A nanobody for a DUF3768 domain-containing protein

At the first turn of one target helix sits a glutamate, a negative charge beside nonpolar residues, and the starting binder meets it with both an arginine and aromatic rings. The target is a DUF3768 domain-containing protein from Pseudomonadota; the binder is a nanobody, whose three CDR loops do most of the touching. Structures and binding effects alike are computed estimates that only experiments could confirm, and whether any design really binds is unknown. Residues are numbered sequentially along each chain.

Target sequence: MDTKTIRIRSLNDELRQNLAGGVAVMTPGIAAPGEEAVARIVKTIAVFDDFCNANDPHEEHDFGSFEAEGHTIFFKIDLYKKPNVKDANGEPVVTRGLTIMLANEY

Starting binder sequence: QVQLVESGGGLVRTGGSLRLSCAASGSPSRLFVVKWYRQAPGLQREWIATIFPEGFTRYASSVEGRFTGSRENEETVYLYLNNLEPEDTAVYYCEVLYFPPFSYYWGQGTQVTVSS

Co-folded model of the target and the binder:
């Protein structure tokens, strides 16, 4: 596993485990049961460790699936580039985003 | 509009303790997830703690065992800073994730200064 993959995994894990280094968003299906259910879902994502070759072939920890609240739930981490915005080095500004969704919303 | 106020910073000696608070007012005022960051002079902002609903907490390795986050009520979270060292000198910020909907807000920061 190369240095780039280790760094990507670390940033994805930081966002998933700590909600740090990015933003979290949810689909309507995740929001609908209310705050207590969402709190349990977010905690389950933070402690999730069921990565394997079948669901994480690139070893980046950017996708996972689990059963909770009577549903199959997916989480996914992507980079989003802000259009027409550059950092001091002329590179696009990016935001790491954690999306929490029902399997049928994927 | 939500207003977040960090407080409790100050000057302490090495080995001292402080209690920081992150308090919300306005609408929405109910805290869902509270994150603590700090920024030392000349350095980038560092994540240090996340306080989830129902008492689950996460800490950066640099502060684990010394700092403790707790939720006082729906509008206020504390961060207890113990065994402070000069390297803990920074402005401390809370960032709050509200629900519903997921919305992010920052406070203005509170200065912590640890002298030898």
């Amino acid at each position: 596993m190369d240095t780039k993959t280790i760094r990507i995994r670390s940033l994805n894990d930081e966002l998933r485990q700590n909600l740090a280094g990015g933003v979290a968003v949810m689909t309507p299906g995740i929001a609908a049961p209310g705050e207590e259910a969402v709190a349990r879902i977010v905690k389950t994502i933070a402690v999730f460790d069921d990565f394997c070759n079948a669901n994480d072939p690139h070893e980046e920890h950017d996708f996972g699936s689990f059963e909770a609240e009577g549903h199959t739930i997916f989480f996914k981490i992507d980079l989003y580039k802000k259009p027409n915005v550059k950092d001091a080095n002329g590179e696009p500004v990016v935001t790491r985003g954690l999306t929490i969704m029902l399997a049928n919303e994927y | 509009q939500v207003q977040l106020v960090e407080s409790g910073g100050g000057l302490v000696r090495t080995g001292g303790s402080l209690r920081l608070s992150c308090a919300a007012s306005g609408s929405p005022s109910r805290l869902f997830v509270v994150k603590w960051y700090r920024q030392a002079p000349g350095l980038q902002r560092e994540w240090i703690a996340t306080i989830f609903p129902e008492g689950f907490t996460r800490y950066a390795s640099s502060v684990e065992g010394r700092f403790t986050g707790s939720r006082e009520n729906e509008e206020t979270v504390y961060l207890y800073l113990n065994n402070l060292e000069p390297e803990d000198t920074a402005v401390y910020y809370c960032e709050v994730l509200y629900f519903p909907p997921f919305s992010y807000y920052w406070g203005q920061g509170t200065q912590v200064t640890v002298s030898s």

The starting design is the first incumbent. Each trial is compared with the incumbent of that moment, and a variant replaces it only if predicted to bind better.

Trial 1. Problem: Would Thr50→Val + Arg58→Tyr + Phe102→Ile be a step backward for this binder? In CDR2, Thr50 hydrogen-bonds to the backbone of the target's Asn18 and Arg58 hydrogen-bonds to the target's Gln17 and Asn18. In CDR3, Phe102 lies against the target's Ala24, Val25, Met26 and Val38. Solution: Yes, predicted binding worsens greatly, and the incumbent stays. The model cannot place the variant reliably, so no new contacts can be read. Loss of polar groups and an aromatic ring may contribute, but the three effects cannot be separated.

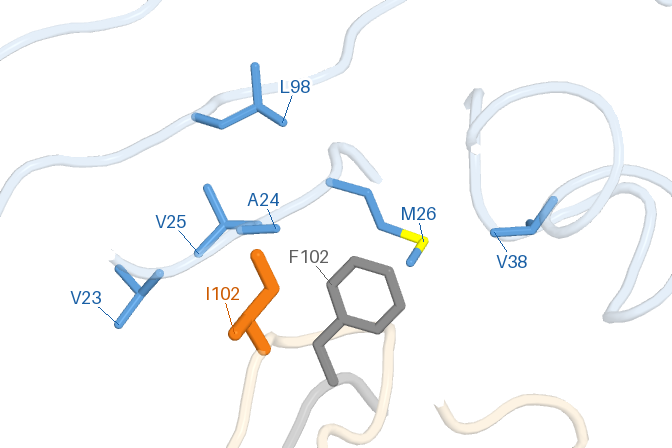
Binder substitution Phe102→Ile, old side chain gray and new one orange, laid onto the earlier design's pose near the target's Ala24, Val25, Met26 and Val38 in blue. Dashes in these pictures mark polar contacts in a single prediction; only those that persist from model to model count as bonds in the text.

Trial 2. Problem: Does Pro53→Ser make this nanobody a weaker binder of the target? Pro53, in CDR2, rests on the target's Ala39, a small helix residue. Solution: Yes, it is predicted to be weaker, by a plain margin, so Pro53 stays. Ser53 keeps only a marginal touch on Ala39. Probably the small, polar serine offers less nonpolar surface to the alanine.

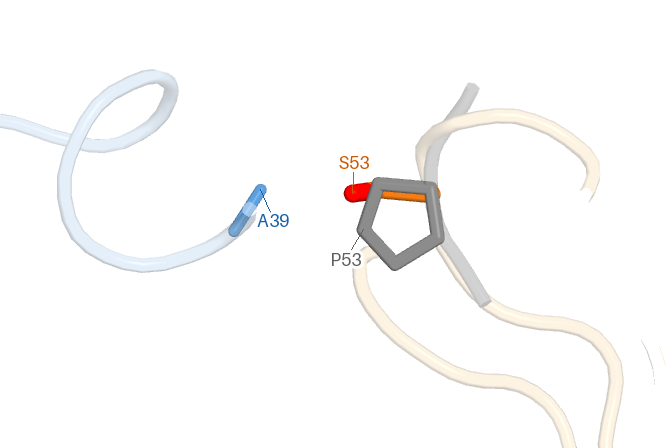
Binder substitution Pro53→Ser beside the target's Ala39.

Trial 3. Problem: Does Val33→Arg leave binding unchanged? Val33, in CDR1, sits against the target's Leu19, a loop residue. Solution: No, predicted binding goes down, and by a lot; the incumbent is kept. The variant has no dependable modelled position. A likely reason is that a long, charged side chain replaces a compact nonpolar one facing a leucine.

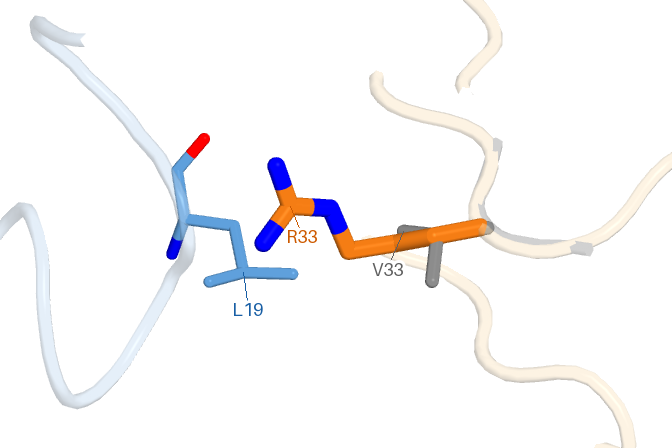
Binder substitution Val33→Arg, laid onto the earlier design's pose, near the target's Leu19.

Trial 4. Problem: Is binding lost with Phe56→Asn? Phe56, in CDR2, covers the target's Lys43, Ala46 and Val47 along a helix. Solution: Yes, binding is predicted to decline steeply, and Phe56 remains. The new complex cannot be modelled with confidence. Asparagine is smaller and polar, so it presumably cannot replace the broad nonpolar surface of phenylalanine.

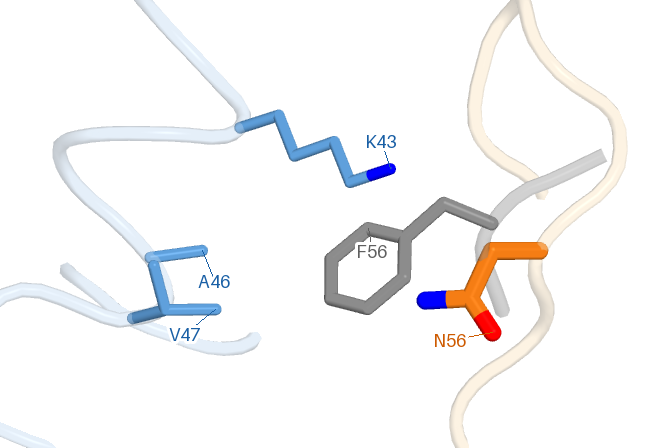
Binder substitution Phe56→Asn near the target's Lys43, Ala46 and Val47.

Trial 5. Problem: What consequence does Lys35→His + Phe52→Asp + Tyr104→Thr have for the binding of the binder to the target? Lys35, in CDR1, packs against the target's Leu19 and hydrogen-bonds to its backbone. Phe52, in CDR2, contacts the target's Leu19 and Val42. Tyr104, in CDR3, lies on the target's Val23 and hydrogen-bonds to the backbone of Ala24. Solution: Binding becomes much weaker by prediction, and the incumbent holds. No trustworthy pose emerges. Putting a negative charge where Phe52 met nonpolar residues is one plausible cause, though the trial cannot single it out.

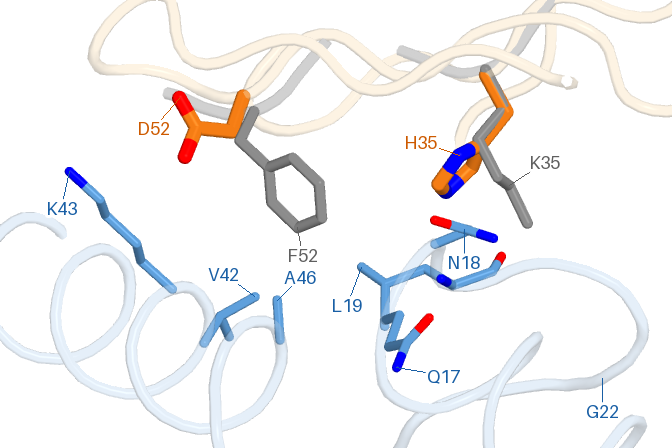
Binder substitutions Lys35→His and Phe52→Asp, laid onto the earlier design's pose, near the target's Leu19 and Val42.

Trial 6. Problem: Would Arg30→Glu be a step backward for this binder? Arg30, in CDR1, forms a salt bridge with the target's Glu35. Solution: No, the prediction is more like standing still, and the incumbent is retained. Glu30 now places a negative charge close to the negative Glu35. That ought to be unfavorable, yet no clear cost appears; perhaps the original salt bridge adds little. The contacts alone do not settle it.

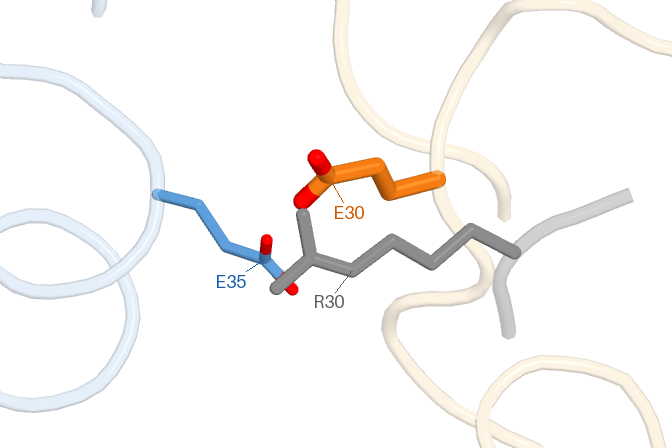
Binder substitution Arg30→Glu near the target's Glu35.

Trial 7. Problem: Does Phe56→Ile + Phe99→Tyr + Tyr104→Asn make this nanobody a weaker binder of the target? Phe56 covers the target's Lys43, Ala46 and Val47. Phe99, in CDR3, packs among the target's Met26, Ala31, Gly34, Glu35 and Val38. Tyr104 touches the target's Val23 and the backbone of Ala24. Solution: Yes, much weaker by prediction, so none of the three is kept. Ile56 finds no lasting contact. Tyr99 hydrogen-bonds to the backbone of Ala31 but leaves Met26 and Val38, while Asn104 keeps both of its predecessor's contacts. Elsewhere, the binder's Lys35 and Tyr37 gain hydrogen bonds to the backbones of the target's Gly22 and Gly21, Phe102 gains Ala31, and Arg58 loses Gln17 and Asn18. The new polar contacts probably do not repay the lost ones, but blame cannot be divided.

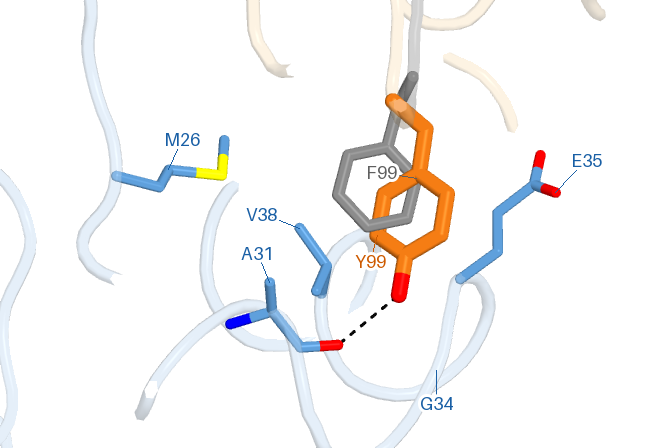
Binder substitution Phe99→Tyr near the target's Met26, Ala31, Gly34, Glu35 and Val38.

Trial 8. Problem: Does Glu54→Asp leave binding unchanged? Glu54, in CDR2, has no steady contact with the target. Solution: No, predicted binding goes up by a plain margin, and the variant becomes the incumbent, carrying Asp54 forward. Asp54 forms a salt bridge with the target's Lys43. Both side chains are negative, so the shorter reach of aspartate seems to suit this spot better.

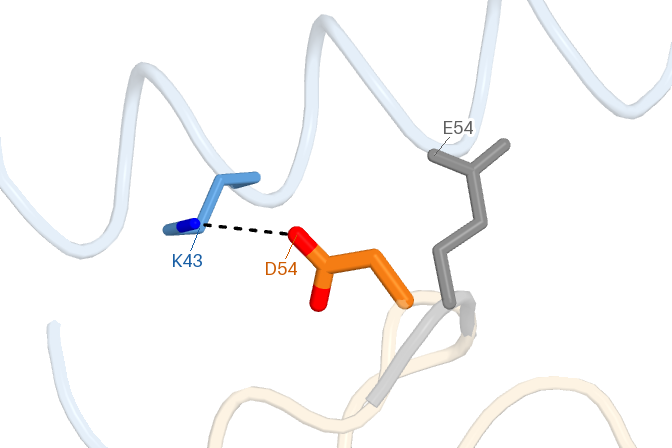
Binder substitution Glu54→Asp near the target's Lys43.

Trial 9. Problem: Is binding lost with Thr50→Leu + Phe99→Tyr + Phe102→Arg? Thr50 holds the backbone of the target's Asn18, Phe99 fills the space around the target's Met26 and Val38, and Phe102 lies on the target's Ala24, Val25, Met26 and Val38. Solution: Yes, binding is predicted to decline sharply, and the incumbent with Asp54 stands. The variant yields no reliable placement. A charged arginine among nonpolar residues is a likely contributor, but the other two changes may matter as much.

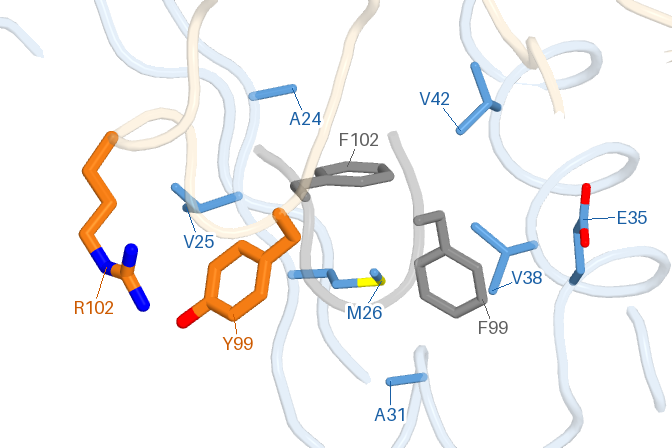
Binder substitutions Phe99→Tyr and Phe102→Arg, laid onto the earlier design's pose, near the target's Ala24, Val25, Met26 and Val38.

Trial 10. Problem: What consequence does Pro53→Ser + Tyr98→Val + Ser103→Thr have for the binding of the binder to the target? Pro53 rests on the target's Ala39; Tyr98 and Ser103, both in CDR3, make no steady contact. Solution: Binding is expected to become far weaker, and the incumbent is unchanged. Ser53 again only grazes Ala39, Val98 and Thr103 still touch nothing steadily, and the binder's Phe52 loses the target's Ala46. The reduced nonpolar contact fits the direction of the result, but these few changes do not explain its size.

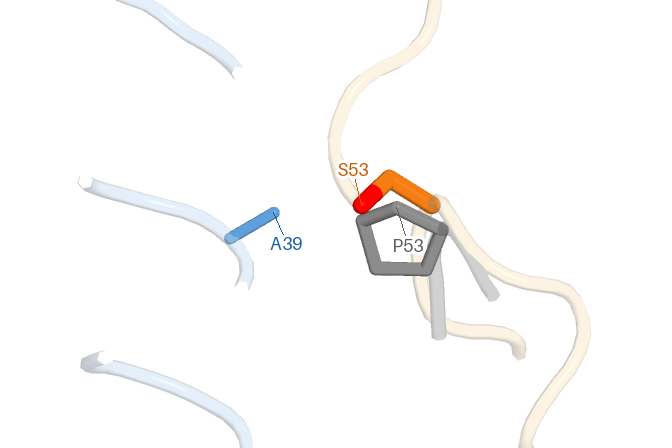
Binder substitution Pro53→Ser near the target's Ala39.

Trial 11. Problem: Would Pro53→Arg + Pro100→Glu + Tyr104→Met be a step backward for this binder? Pro53 sits on the target's Ala39, Pro100 in CDR3 has no steady contact, and Tyr104 meets the target's Val23 and the backbone of Ala24. Solution: No, it is a predicted step forward, a plain one. The variant becomes the incumbent, adding Arg53, Glu100 and Met104 to Asp54. Arg53 forms salt bridges with the target's Glu35 and Glu36 and still packs on Ala39. Glu100 contacts nothing steadily; Met104 keeps Val23 but gives up the hydrogen bond to Ala24. The binder's Phe52 gains Lys43, while Phe99 loses Ala31 and Phe102 loses Val38. A positive charge facing two glutamates is the likeliest benefit, though no trial isolates it.

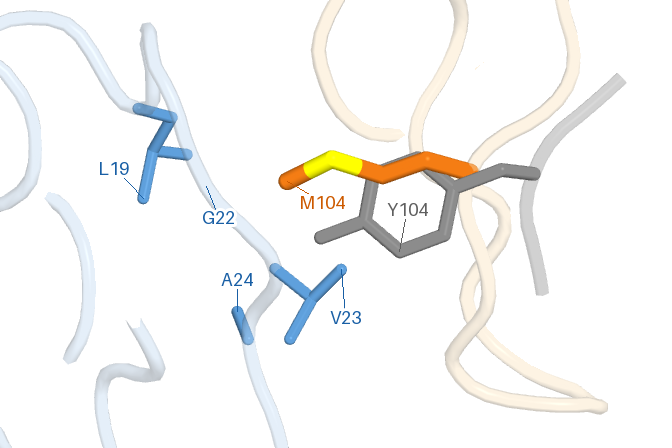
Binder substitution Tyr104→Met near the target's Val23 and Ala24.

Trial 12. Problem: Does Phe102→Leu make this nanobody a weaker binder of the target? In the new incumbent, Phe102 packs against the target's Ala24, Val25 and Met26. Solution: Yes, far weaker by prediction, and Phe102 stays. Leu102 keeps Val25 and Met26 but loses Ala24. Since leucine is also nonpolar, the missing aromatic ring is the probable difference.

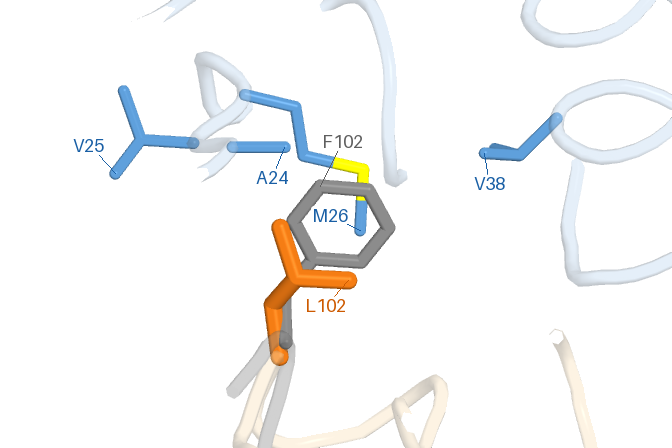
Binder substitution Phe102→Leu near the target's Ala24, Val25 and Met26.

Trial 13. Problem: Does Arg30→Ile leave binding unchanged? Arg30 still forms its salt bridge with the target's Glu35. Solution: Yes, it is predicted to be about unchanged, and the incumbent keeps Arg30. Ile30 packs against Glu35 instead, and the binder's Arg53 loses its salt bridge with Glu36 while keeping the one with Glu35. Position 30 seems tolerant, perhaps because Arg53 already supplies a positive charge here, although Glu30 was also tolerated before Arg53 was present.

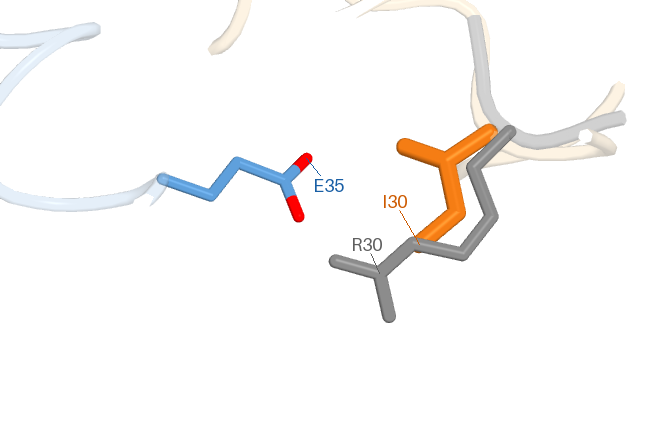
Binder substitution Arg30→Ile near the target's Glu35.

Trial 14. Problem: Is binding lost with Phe32→Arg + Arg58→Leu + Leu97→Ser? Phe32, in CDR1, packs on the target's Glu35, Val38 and Ala39. Arg58 hydrogen-bonds to the target's Gln17 and Asn18, and Leu97 in CDR3 makes only slight contact with the target's Leu19. Solution: Yes, a steep decline is predicted, and the incumbent remains. The model settles on no believable arrangement. Arg58→Leu removes the charged, polar group that met Gln17 and Asn18, which may hurt, but the other two changes are equally open to blame.

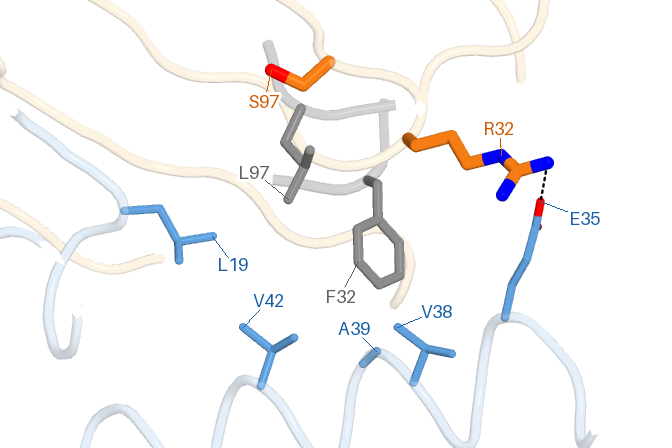
Binder substitutions Phe32→Arg and Leu97→Ser near the target's Leu19, Glu35, Val38 and Ala39.

Trial 15. Problem: What consequence does Thr50→Asn have for the binding of the binder to the target? Thr50 packs on the target's Asn18 and hydrogen-bonds to its backbone. Solution: Binding becomes much weaker by prediction, so Thr50 is kept. The variant cannot be positioned with confidence. Asparagine is polar too, so polarity alone appears insufficient; its larger size may be the problem.

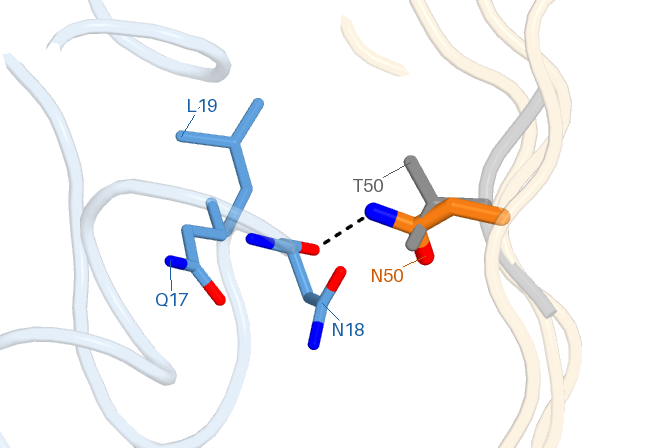
Binder substitution Thr50→Asn near the target's Gln17, Asn18 and Leu19.

Trial 16. Problem: Would Phe99→Lys be a step backward for this binder? Phe99 packs among the target's Met26, Gly34, Glu35 and Val38. Solution: Yes, predicted binding worsens greatly, and Phe99 stays. Lys99 still reaches Met26, Glu35 and Val38 and hydrogen-bonds to the backbone of Ala31, losing only Gly34. The contacts therefore explain little; the likely cost is swapping an aromatic ring for a charged chain beside nonpolar residues.

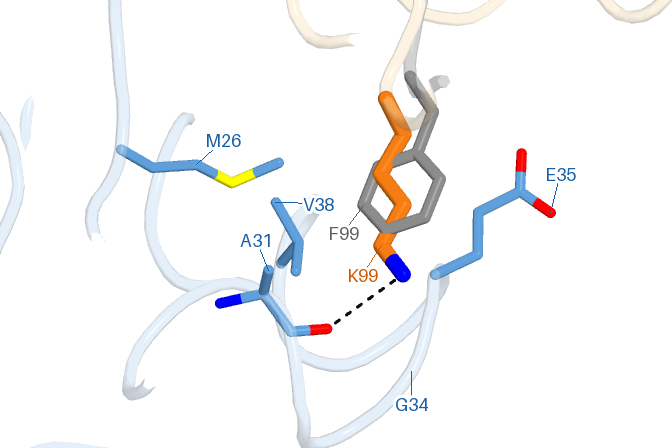
Binder substitution Phe99→Lys near the target's Met26, Ala31, Gly34, Glu35 and Val38.

Trial 17. Problem: Does Asp54→Trp make this nanobody a weaker binder of the target? Asp54 packs on the target's Lys43 and forms a salt bridge with it. Solution: Yes, far weaker by prediction, and Asp54 is kept. No dependable pose is found. Tryptophan is bulky and uncharged, so it cannot form the salt bridge, which probably accounts for at least part of the loss.

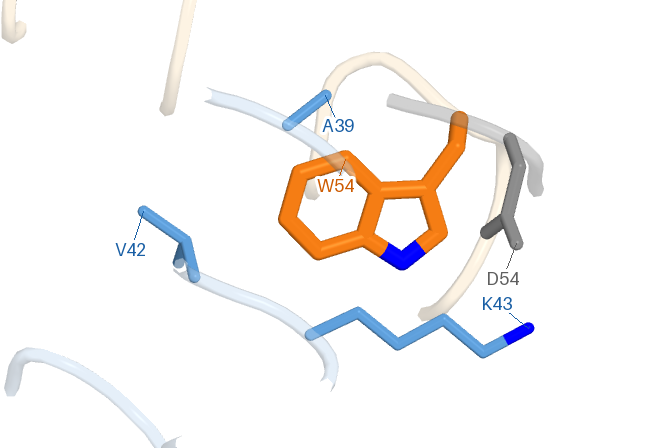
Binder substitution Asp54→Trp near the target's Ala39, Val42 and Lys43.

The overall best is the incumbent from trial 11, which carries Pro53→Arg, Glu54→Asp, Pro100→Glu and Tyr104→Met. It is predicted to bind far better than the starting design.

Final binder sequence: QVQLVESGGGLVRTGGSLRLSCAASGSPSRLFVVKWYRQAPGLQREWIATIFRDGFTRYASSVEGRFTGSRENEETVYLYLNNLEPEDTAVYYCEVLYFEPFSMYWGQGTQVTVSS

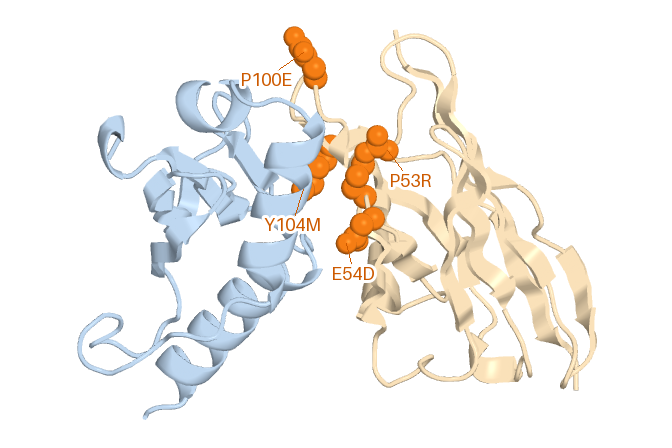
The whole final complex, target pale blue and binder pale orange, with the side chains that differ from the start as orange spheres.

What does this target want from a binder? The predictions favor aromatic side chains at binder positions 56, 99 and 102, facing the target's helix residues Lys43 and Val47 and the nonpolar patch around Met26. Single substitutions to asparagine, lysine and leucine, respectively, all cost heavily. Position 33 favors a compact nonpolar residue against Leu19, and arginine there fails. Position 50 favors threonine beside Asn18: asparagine alone fails, and valine and leucine appear only in failing combinations.

Charge helps where it meets its opposite. Aspartate at 54 suits Lys43 better than glutamate or tryptophan. Arginine at 53 faces Glu35 and Glu36 and looks promising, but it shares its credit with Glu100 and Met104; serine there is predicted to be worse. Position 30 tolerates arginine, glutamate or isoleucine. Phe32, Lys35, Phe52 and Arg58 were changed only in groups that failed, so keeping them is prudent rather than proven necessary. Above all, the predictions advise against placing charged or small polar side chains where the binder covers the target's nonpolar surface.